Target, ferrous iron transport protein A from Bacteria: MSDQCHLACSLLELSPGQEGVVDTLEVEPEDNGRLLRLGLTPGRRITLMRKGHGCIISTAGARIAIDERLAAKIYIVREEEIRQ
Starting antibody Fv, VH then VL: VH: QVQLVQSGAEVKKPGASVKVSCKASGYTFSYYGISWVRQAPGQGIEWMGWIVPKNGLTNYAQKVQGRVTMTTDRSTSTAYMDLRSLRSDDTAVYYCARIQLKERSSGGFSVPISVWGQGTTVTVSS VL: DVVMTQSPLSLPVTLGQPASISCRSSQSLVNSNGNNLLNWFQQRPGQSPRRLIYKASIRASGVPDRFSGSGSGTDFTLKISRVEAEDVGFYYCMQGFESPLTFGGGTKVEIK

The two are predicted to dock like this:
């Protein structure tokens, strides 16, 4: 029911259940360090578990809550787009 | 981090061509598109077209259709805009910009701009 | 083509005072997800544009919180809560909803 990202899109633009790989973190340096410590780096595979104002994602068996401001700045390539 | 770096200023005569380059870094080039816009002296911003590096799909503004060719080189993460048959009213600062590509449920694509290049001044004078 | 209309065209403001810029589109910019695909860009003198606000209300990375965007559908507003000297320049709204991409005519913010 949503507009569909072709290529890269922000984490907020995924639907629950979709998987993808982190492409870029286009955030301030202090937020970048925090996301890195949570395991969110370019190349990391994630699954979107739940979406509201922010996001709950699953990565490496852990669930992580990402607020809306940060989720809008994390770019993901959906699994389907990677195969090309 | 995410950056678009354009080629240097050009001075051209009417009837010539110009090719502006736009080198991307800090992100995966093929996962985004590139739009070109221009801004004539003292004027607003005018869209020229966009290109998707992954498959070469282009969409050109009607005003420049037939005179513009947009290309990419994925191996160098570089986009190019070639404008031919230059006229004095083509004098402008030309910008490349990174876009996303979103298919609308109503059909067609939304192409929001996120990052701009530094600009390339092209002056066309006789 | 979607026509973007900005007002005012010129906005002289006293330092430390608020500024407000209006942008109207000739058609709704709301997508099927409920997002307004309206962007605001700042162009300081002699510089390229930079993104301030996207999706009508989300501040881009590095943008001070004195900038805020609001509005929905066809009517949008950019506000600067306390204008600083570095805010001088041109401000443009842009729709990325459909091709051709179209921009408002720009608003020149200057210190009076």
């Amino acid at each position: 029911m949503s507009d569909q990202c072709h290529l890269a899109c922000s984490l907020l633009e995924l639907s629950p259940g979709q998987e993808g790989v982190v492409d870029t973190l286009e955030v301030e340096p202090e937020d970048n360090g925090r996301l890195l410590r949570l395991g969110l780096t370019p190349g990391r595979r994630i699954t979107l578990m739940r979406k509201g104002h922010g996001c709950i994602i699953s990565t490496a068996g852990a669930r992580i809550a990402i607020d809306e401001r940060l989720a809008a700045k994390i770019y993901i390539v959906r699994e389907e787009e990677i195969r090309q | 981090q995410v950056q678009l770096v354009q080629s240097g200023a050009e001075v051209k005569k009417p009837g010539a061509s110009v090719k502006v380059s736009c080198k991307a870094s800090g992100y995966t080039f093929s996962y985004y598109g590139i739009s070109w816009v221009r801004q004539a002296p003292g004027q607003g911003i005018e869209w020229m077209g966009w290109i998707v590096p992954k498959n070469g799909l282009t969409n050109y503004a009607q005003k420049v259709q037939g005179r513009v060719t947009m290309t990419t080189d994925r191996s160098t993460s570089t986009a190019y805009m070639d404008l031919r048959s230059l006229r004095s009213d083509d004098t402008a600062v030309y910008y490349c910009a990174r876009i996303q590509l979103k298919e609308r449920s109503s059909g067609g694509f939304s192409v929001p701009i996120s990052v701009w290049g530094q600009g390339t001044t092209v002056t066309v004078s006789s | 083509d979607v026509v973007m209309t900005q007002s005012p065209l010129s906005l002289p403001v006293t330092l430390g005072q608020p500024a407000s810029i209006s942008c109207r589109s000739s058609q709704s910019l709301v997508n099927s997800n409920g997002n307004n695909l309206l962007n605001w860009f700042q162009q300081r003198p002699g510089q390229s544009p930079r993104r301030l606000i996207y999706k009508a209300s989300i501040r881009a990375s590095g943008v001070p919180d004195r900038f805020s965007g609001s509005g929905s559908g066809t009517d949008f507003t950019l506000k600067i809560s306390r204008v600083e000297a570095e805010d001088v320049g041109f401000y443009y709204c842009m729709q990325g909803f459909e091709s051709p991409l179209t921009f408002g005519g720009g608003t020149k913010v200057e210190i009076k």

The sequence shown for the target may be one domain of the protein, and residues are numbered sequentially along each chain. The antibody sits against the target's N-terminal loop (M1 to L7), the strand that follows it (A8 to S10), and nearby residues including E13, D23, E26, A72, Y75 and V77. Much of this surface is acidic, with a few greasy or aromatic patches between the charges. In the starting model, VH Y31 and Y32 lie near A8, Y75 and V77, the long CDR-H3 runs along the N-terminal loop, VH R98 pairs with E26, and VL K55 pairs with E13. No binding was measured in a laboratory: the structures are computed, and each effect is called from the interface score of a structure prediction model.

The first design carries two VH mutations, V52->F in CDR-H2 and L101->N in CDR-H3. Predicted affinity falls sharply. In the parent sequence, V52 makes only slight contact with target L7, while L101 packs against H6 and pairs with it backbone to backbone. The mutant's pose is too uncertain to show new contacts. Asparagine is polar and probably a poor substitute for leucine against H6, but the two mutations are not separated. The parent sequence stays unchanged.

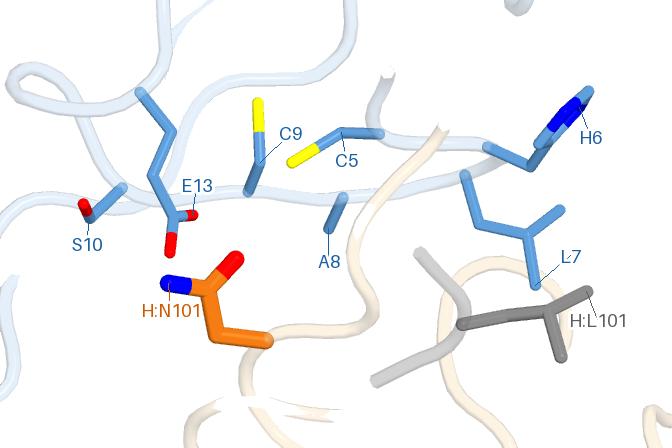
VH L101->N laid onto the parent's pose, with the old side chain in gray, the new one in orange and target residues C5, H6, L7, A8, C9, S10 and E13 in blue. Only one of the repeated predictions is pictured each time, with dashes for its possible hydrogen bonds; only those that persist from model to model count as bonds in the text.

Next comes a single mutation in CDR-H1, VH T28->S. Predicted affinity rises, and S28 enters the parent sequence. T28 hydrogen-bonds to target D23; S28 keeps that bond and adds one from its own backbone. Serine is the smaller residue, which may let the loop sit closer to D23. Elsewhere, VH Y31 gains packing on L7 and E81, and VH R104 on D3, while VH Y32 loses its packing on Y75 and VH K102 its packing on C5.

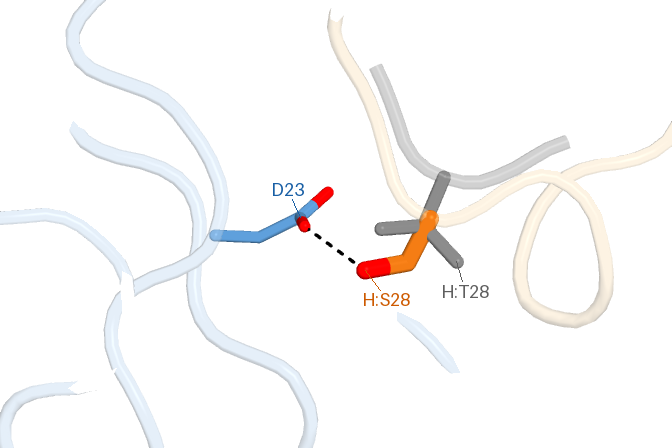
VH T28->S beside target residue D23.

The following design changes VH L101->F alone. It is inferior by the score, and leucine is retained. L101 again starts with its backbone pairing and side-chain packing at H6, and the model does not settle on a reliable placement for F101. Phenylalanine is hydrophobic too, so loss of greasy character cannot be the reason; its larger, flat ring may simply fit poorly here.

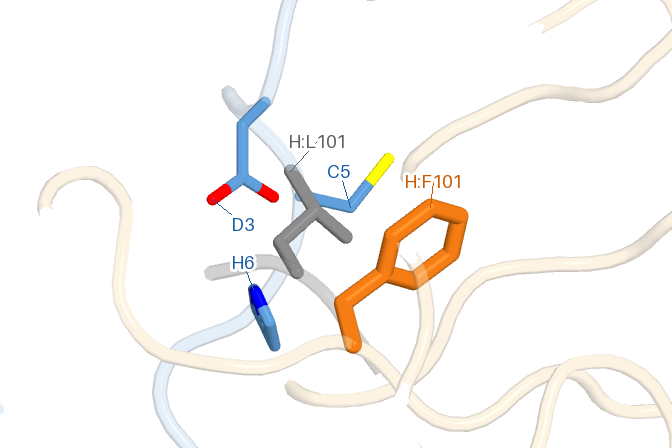
VH L101->F near target residues D3, C5 and H6.

Four VH mutations then arrive together: S28->K, Y31->F, R98->L and F109->S. Predicted affinity drops by a large margin, so none is kept. Before the change, S28 bonds to D23, Y31 packs on L7, V77 and E81, R98 forms a salt bridge with E26, and F109 packs on H6. The new contacts cannot be read with confidence. Leucine has no charge to offer E26, a likely cost, yet the drop cannot be assigned to any one of the four.

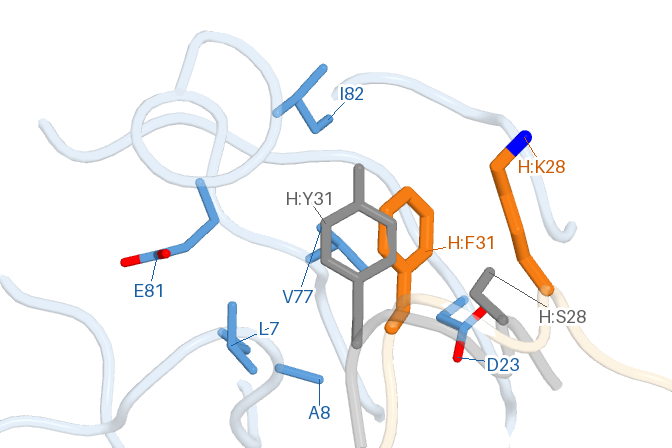
VH Y31->F and S28->K laid onto the parent's pose, with target residues L7, A8, D23, V77, E81 and I82.

Another design pairs VH R98->N with VL R59->E. By the score it is far inferior, and the parent sequence stands. R98 again loses its salt bridge partner role with E26, since asparagine is polar but neutral. VL R59 reaches target K73 through its backbone, a contact that does not depend directly on side-chain charge. Missing charge at position 98 is the simpler inference, though the pair leaves it unproven and the mutant pose is unreliable.

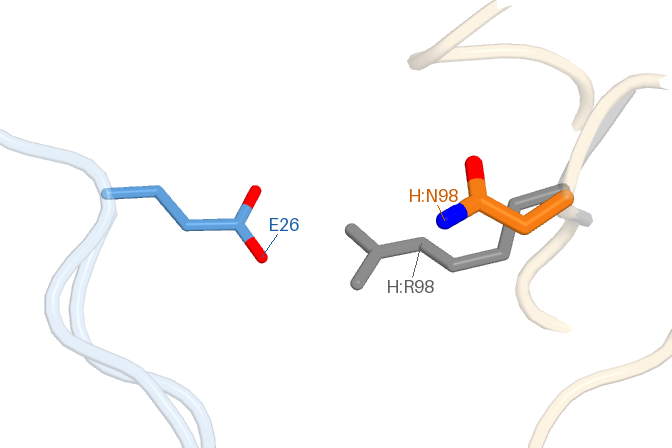
VH R98->N laid onto the parent's pose, facing target residue E26.

VH Y31->L and VH S105->L are tested together. Predicted affinity falls, and both original residues remain. Y31 has its packing on L7, V77 and E81; S105 hydrogen-bonds to D3 and to the backbone of M1 through its side chain, and to D3 through its backbone as well. The modelled pose is doubtful. Leucine's side chain cannot form hydrogen bonds, so position 105 probably loses some of its hold on the N-terminal loop, but the share owed to each mutation is unknown.

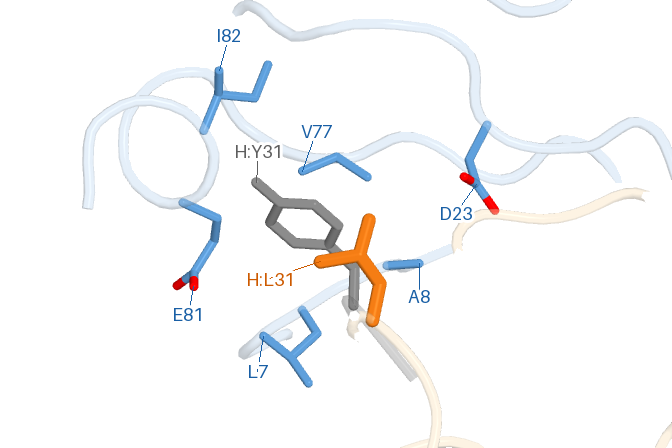
VH Y31->L with target residues L7, A8, D23, V77, E81 and I82.

In CDR-H3, the next design combines VH K102->Q with VH F109->Y. Predicted affinity rises, and both mutations join the parent sequence. K102 gives up a salt bridge with E13, and Q102 makes only light contact with Q4, C5, H6 and E13. Y109 packs on H6 just as F109 did. VH Y32 regains packing on Y75, while VH Q100 loses a hydrogen bond to the backbone of A8. These contacts do not clearly explain the gain; one can note only that E13 still has a positive partner in VL K55.

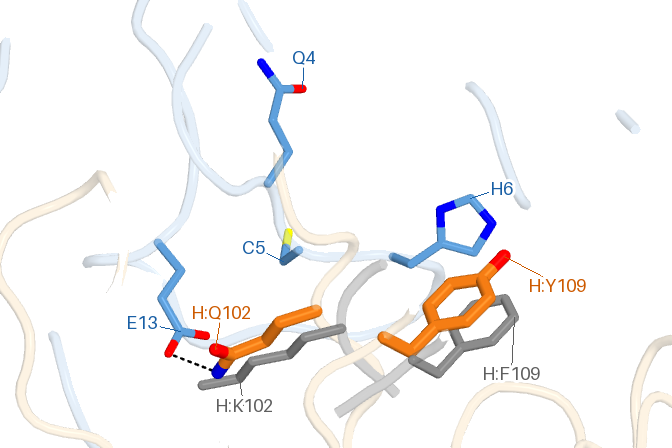
VH K102->Q and F109->Y around target residues Q4, C5, H6 and E13.

VH Y32->H is now combined with VH Q102->L. The result is far inferior by the score, and neither is carried forward. Y32 packs on A8, D23 and Y75 and hydrogen-bonds to D23, whereas Q102 touches its neighbors lightly. No dependable pose emerges for the mutant. Histidine's smaller ring may fill the space over A8 and Y75 less well, although the leucine could equally be at fault.

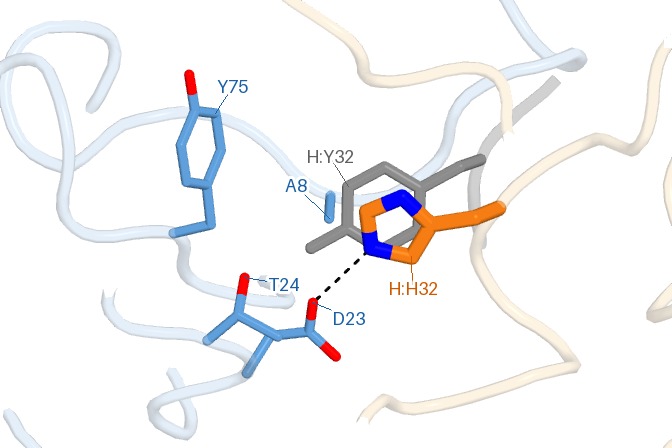
VH Y32->H near target residues A8, D23, T24 and Y75.

A broader design joins VH Y32->F and K54->N with VL S32->R and K55->R. Predicted affinity falls steeply, and the parent sequence is kept. Here VH Y32 bonds to D23, VH K54 forms a salt bridge with E81, VL S32 hydrogen-bonds to D3, and VL K55 pairs with E13. The K55->R change preserves positive charge, but K54->N removes it opposite E81, which is a plausible cost. With four mutations and an uncertain pose, it is no more than that.

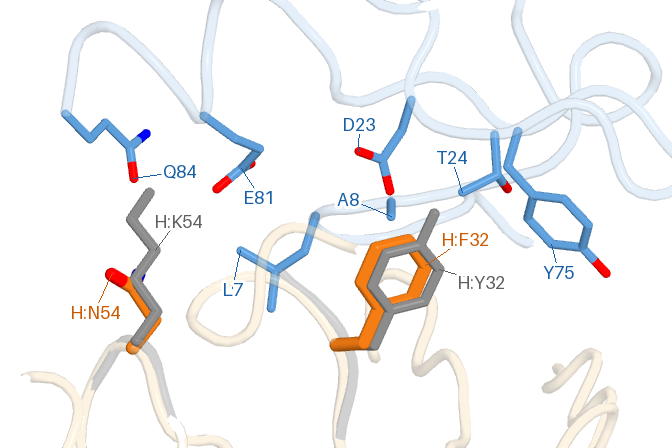
VH Y32->F and K54->N laid onto the parent's pose, with target residues L7, A8, D23, T24, Y75, E81 and Q84.

Four CDR-H3 mutations follow in VH: Q100->I, E103->K, P112->D and S114->T. Predicted affinity rises by a large margin, and all four enter the parent sequence. Q100 packs on Y75 and hydrogen-bonds to it; I100 packs on A8, C9, E13 and Y75. K103 keeps the backbone pairing with Q4 that E103 had. T114 newly packs on Y75, while D112 places a negative charge near E13, which looks unhelpful. Nearby, VH Y31 exchanges its backbone pairing with A8 for a hydrogen bond to E79, and VH K54 shifts its salt bridge from E81 to E79. The broader greasy contact of I100 probably contributes, but no mutation is isolated.

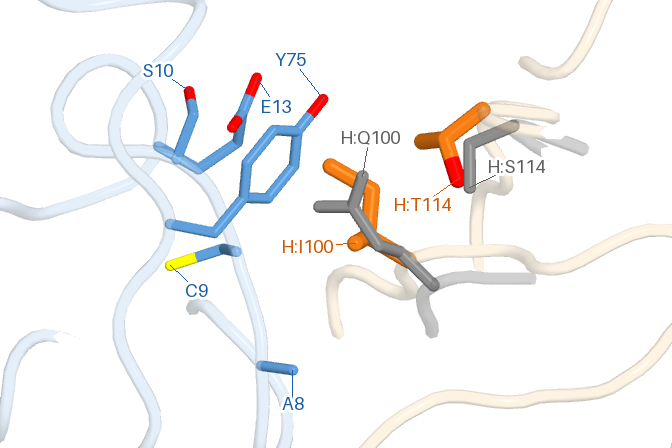
VH Q100->I and S114->T beside target residues A8, C9, S10, E13 and Y75.

The next set, all in VH, is Y31->I, K103->Y, R104->M and Y109->N. It is far inferior by the score and is dropped. Y31 packs on L7 and V77 and bonds to E79, K103 pairs with the backbone of Q4, R104 packs on D3, and Y109 packs on H6. The mutant's contacts are not trustworthy. Isoleucine is greasy but cannot hydrogen-bond to E79, one possible loss among several.

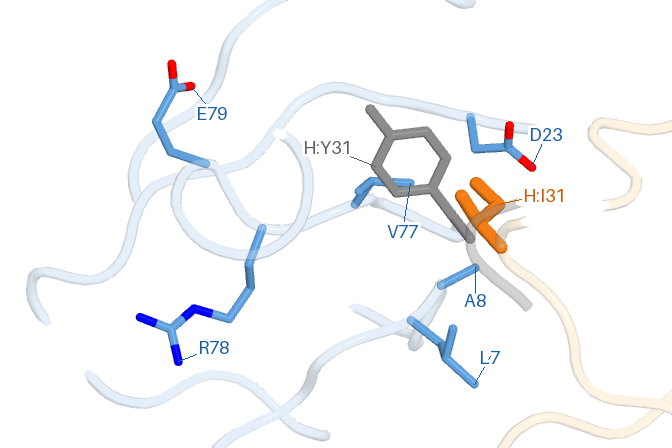
VH Y31->I with target residues L7, A8, D23, V77, R78 and E79.

VH Y31->G stands alone in the following design. Predicted affinity falls sharply, and tyrosine remains. This time the pose is clear: G31 pairs with A8 backbone to backbone, but the packing on L7 and V77 and the bond to E79 are gone. VH V2, S28 and Y32 also lose contacts, with E26, D23 and V77 respectively, despite small gains elsewhere. Since glycine has no side chain to fill the space, the tyrosine side chain itself appears to matter.

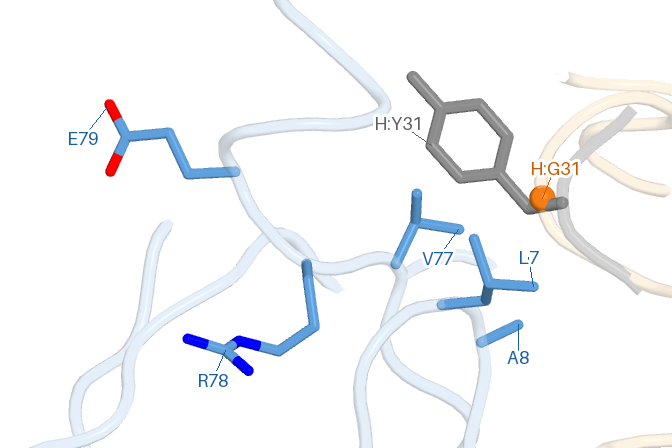
VH Y31->G near target residues L7, A8, V77, R78 and E79.

VH L57->G and VL S32->T are made together. The score is essentially unchanged, and the parent sequence is not replaced. L57 only grazes H6, and G57 has no lasting contact. T32 preserves both hydrogen bonds of S32, to D3 and to its backbone, as might be expected when one hydroxyl residue replaces another.

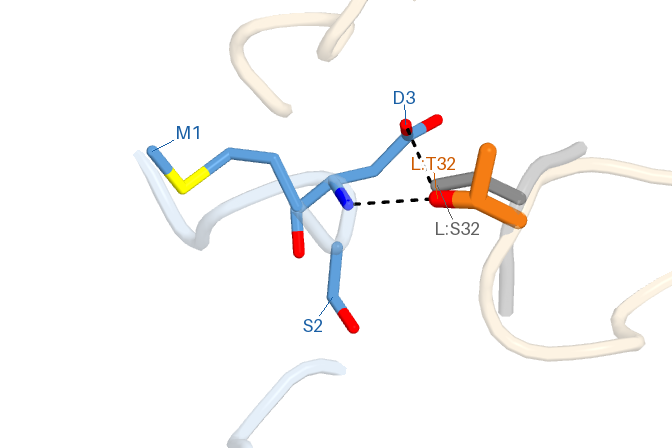
VL S32->T against target residues M1, S2 and D3.

VH G26->V, at the edge of CDR-H1, is tested alone. Predicted affinity holds level, and glycine stays. Either residue makes only faint contact with T24, so added greasy bulk probably has little to act on here.

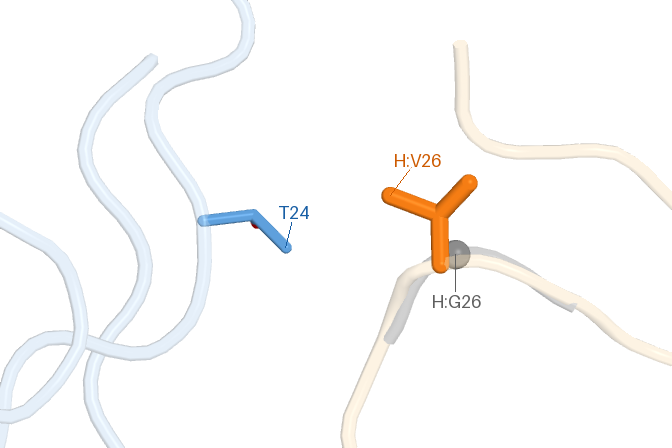
VH G26->V near target residue T24.

Four VH mutations come next: Y31->R, R98->L, K103->P and D112->Q. The design is far inferior by the score, and the parent sequence is retained. Y31 gives up its known packing and its bond to E79, R98 its salt bridge with E26, and K103 its place in the backbone pairing with Q4. D112->Q removes a like charge near E13, so it is an unlikely culprit. Loss of charge opposite E26 may again contribute, but the pose is unclear and the effects are mixed.

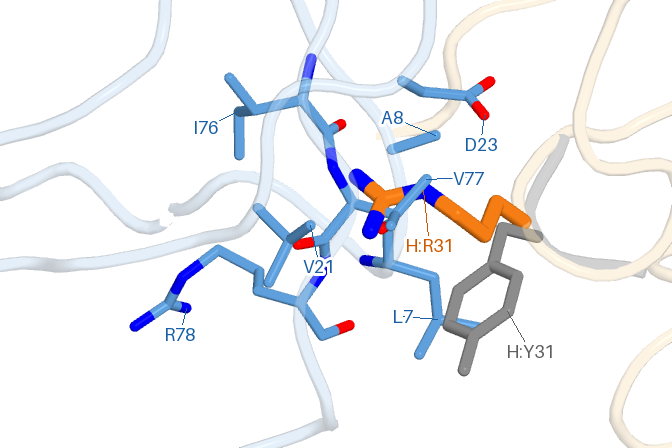
VH Y31->R laid onto the parent's pose, with target residues L7, A8, V21, D23, I76, V77 and R78.

Another mixed design holds VH S28->N, Y31->D and K103->L with VL S32->G. Predicted affinity drops heavily, and none is adopted. The parent's S28 bonds to D23, Y31 to E79, and VL S32 to D3. Aspartate at position 31 would bring negative charge toward E79, a probable penalty, though the uncertain pose and three companion mutations prevent a firm assignment.

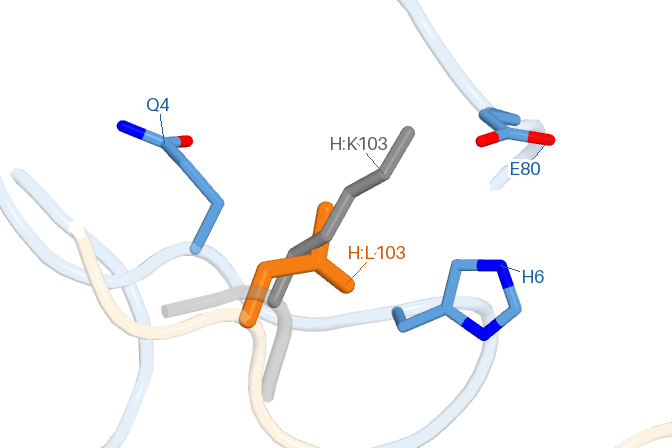
VH K103->L laid onto the parent's pose, with target residues Q4, H6 and E80.

VH K103->R is a single mutation. The score barely moves, so lysine stays. Both residues keep the backbone pairing with Q4, and both are positively charged, which fits the flat result.

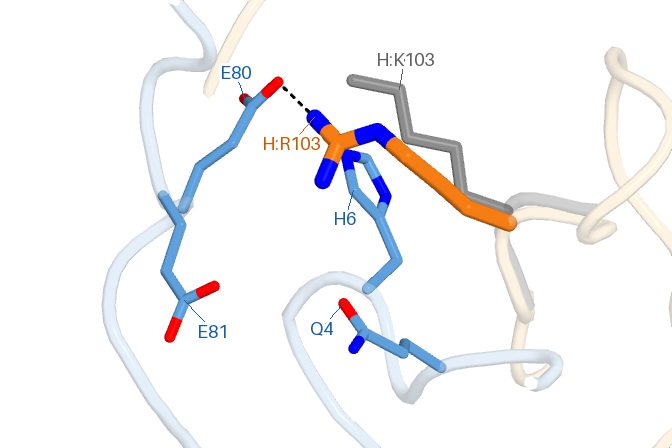
VH K103->R near target residues Q4, H6, E80 and E81.

The overall best is therefore the parent sequence with T28->S, K102->Q, F109->Y, Q100->I, E103->K, P112->D and S114->T, all in VH. Its predicted affinity is far above that of the starting antibody, and its modelled interface is confident.

Final antibody Fv, VH then VL: VH: QVQLVQSGAEVKKPGASVKVSCKASGYSFSYYGISWVRQAPGQGIEWMGWIVPKNGLTNYAQKVQGRVTMTTDRSTSTAYMDLRSLRSDDTAVYYCARIILQKRSSGGYSVDITVWGQGTTVTVSS VL: DVVMTQSPLSLPVTLGQPASISCRSSQSLVNSNGNNLLNWFQQRPGQSPRRLIYKASIRASGVPDRFSGSGSGTDFTLKISRVEAEDVGFYYCMQGFESPLTFGGGTKVEIK

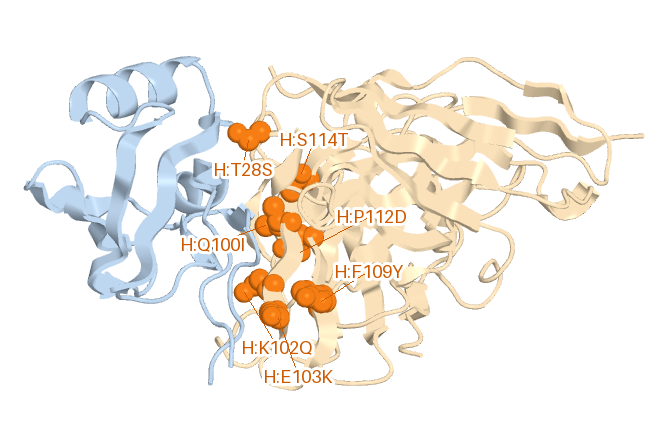
The whole final complex, with the target in pale blue, the binder in pale orange and the side chains that differ from the start as orange spheres.

For this target, the predictions favor an aromatic, hydrogen-bonding tyrosine at VH 31, over L7 and V77 and beside E79. Glycine alone is costly there, and F, L, I, R and D appear only in designs that lose. VH 101 favors leucine by H6: phenylalanine alone is inferior, and asparagine fails in company. VH 28 favors a small hydroxyl residue facing D23, with serine ahead of threonine. At VH 100, isoleucine over A8, C9 and Y75 looks promising, though it arrived with three other mutations.

The acidic surface seems to suit positive charge at VH 98, opposite E26, and at VH 54, opposite E79; neutral replacements occur only in losing combinations. VH 102 does not need its charge, since glutamine serves in a gaining pair. VH 103 accepts lysine or arginine equally. An aromatic residue at VH 109, against H6, and a hydroxyl residue at VL 32, against D3, are also favored, with less certainty. VH 26 and, probably, VH 57 are tolerant and offer little to gain. The main things to avoid are stripping the side chain from VH 31, crowding VH 101, and discarding the positive charges that face the target's acids. D112 near E13 is best read as tolerated in a good combination, not as a feature to copy.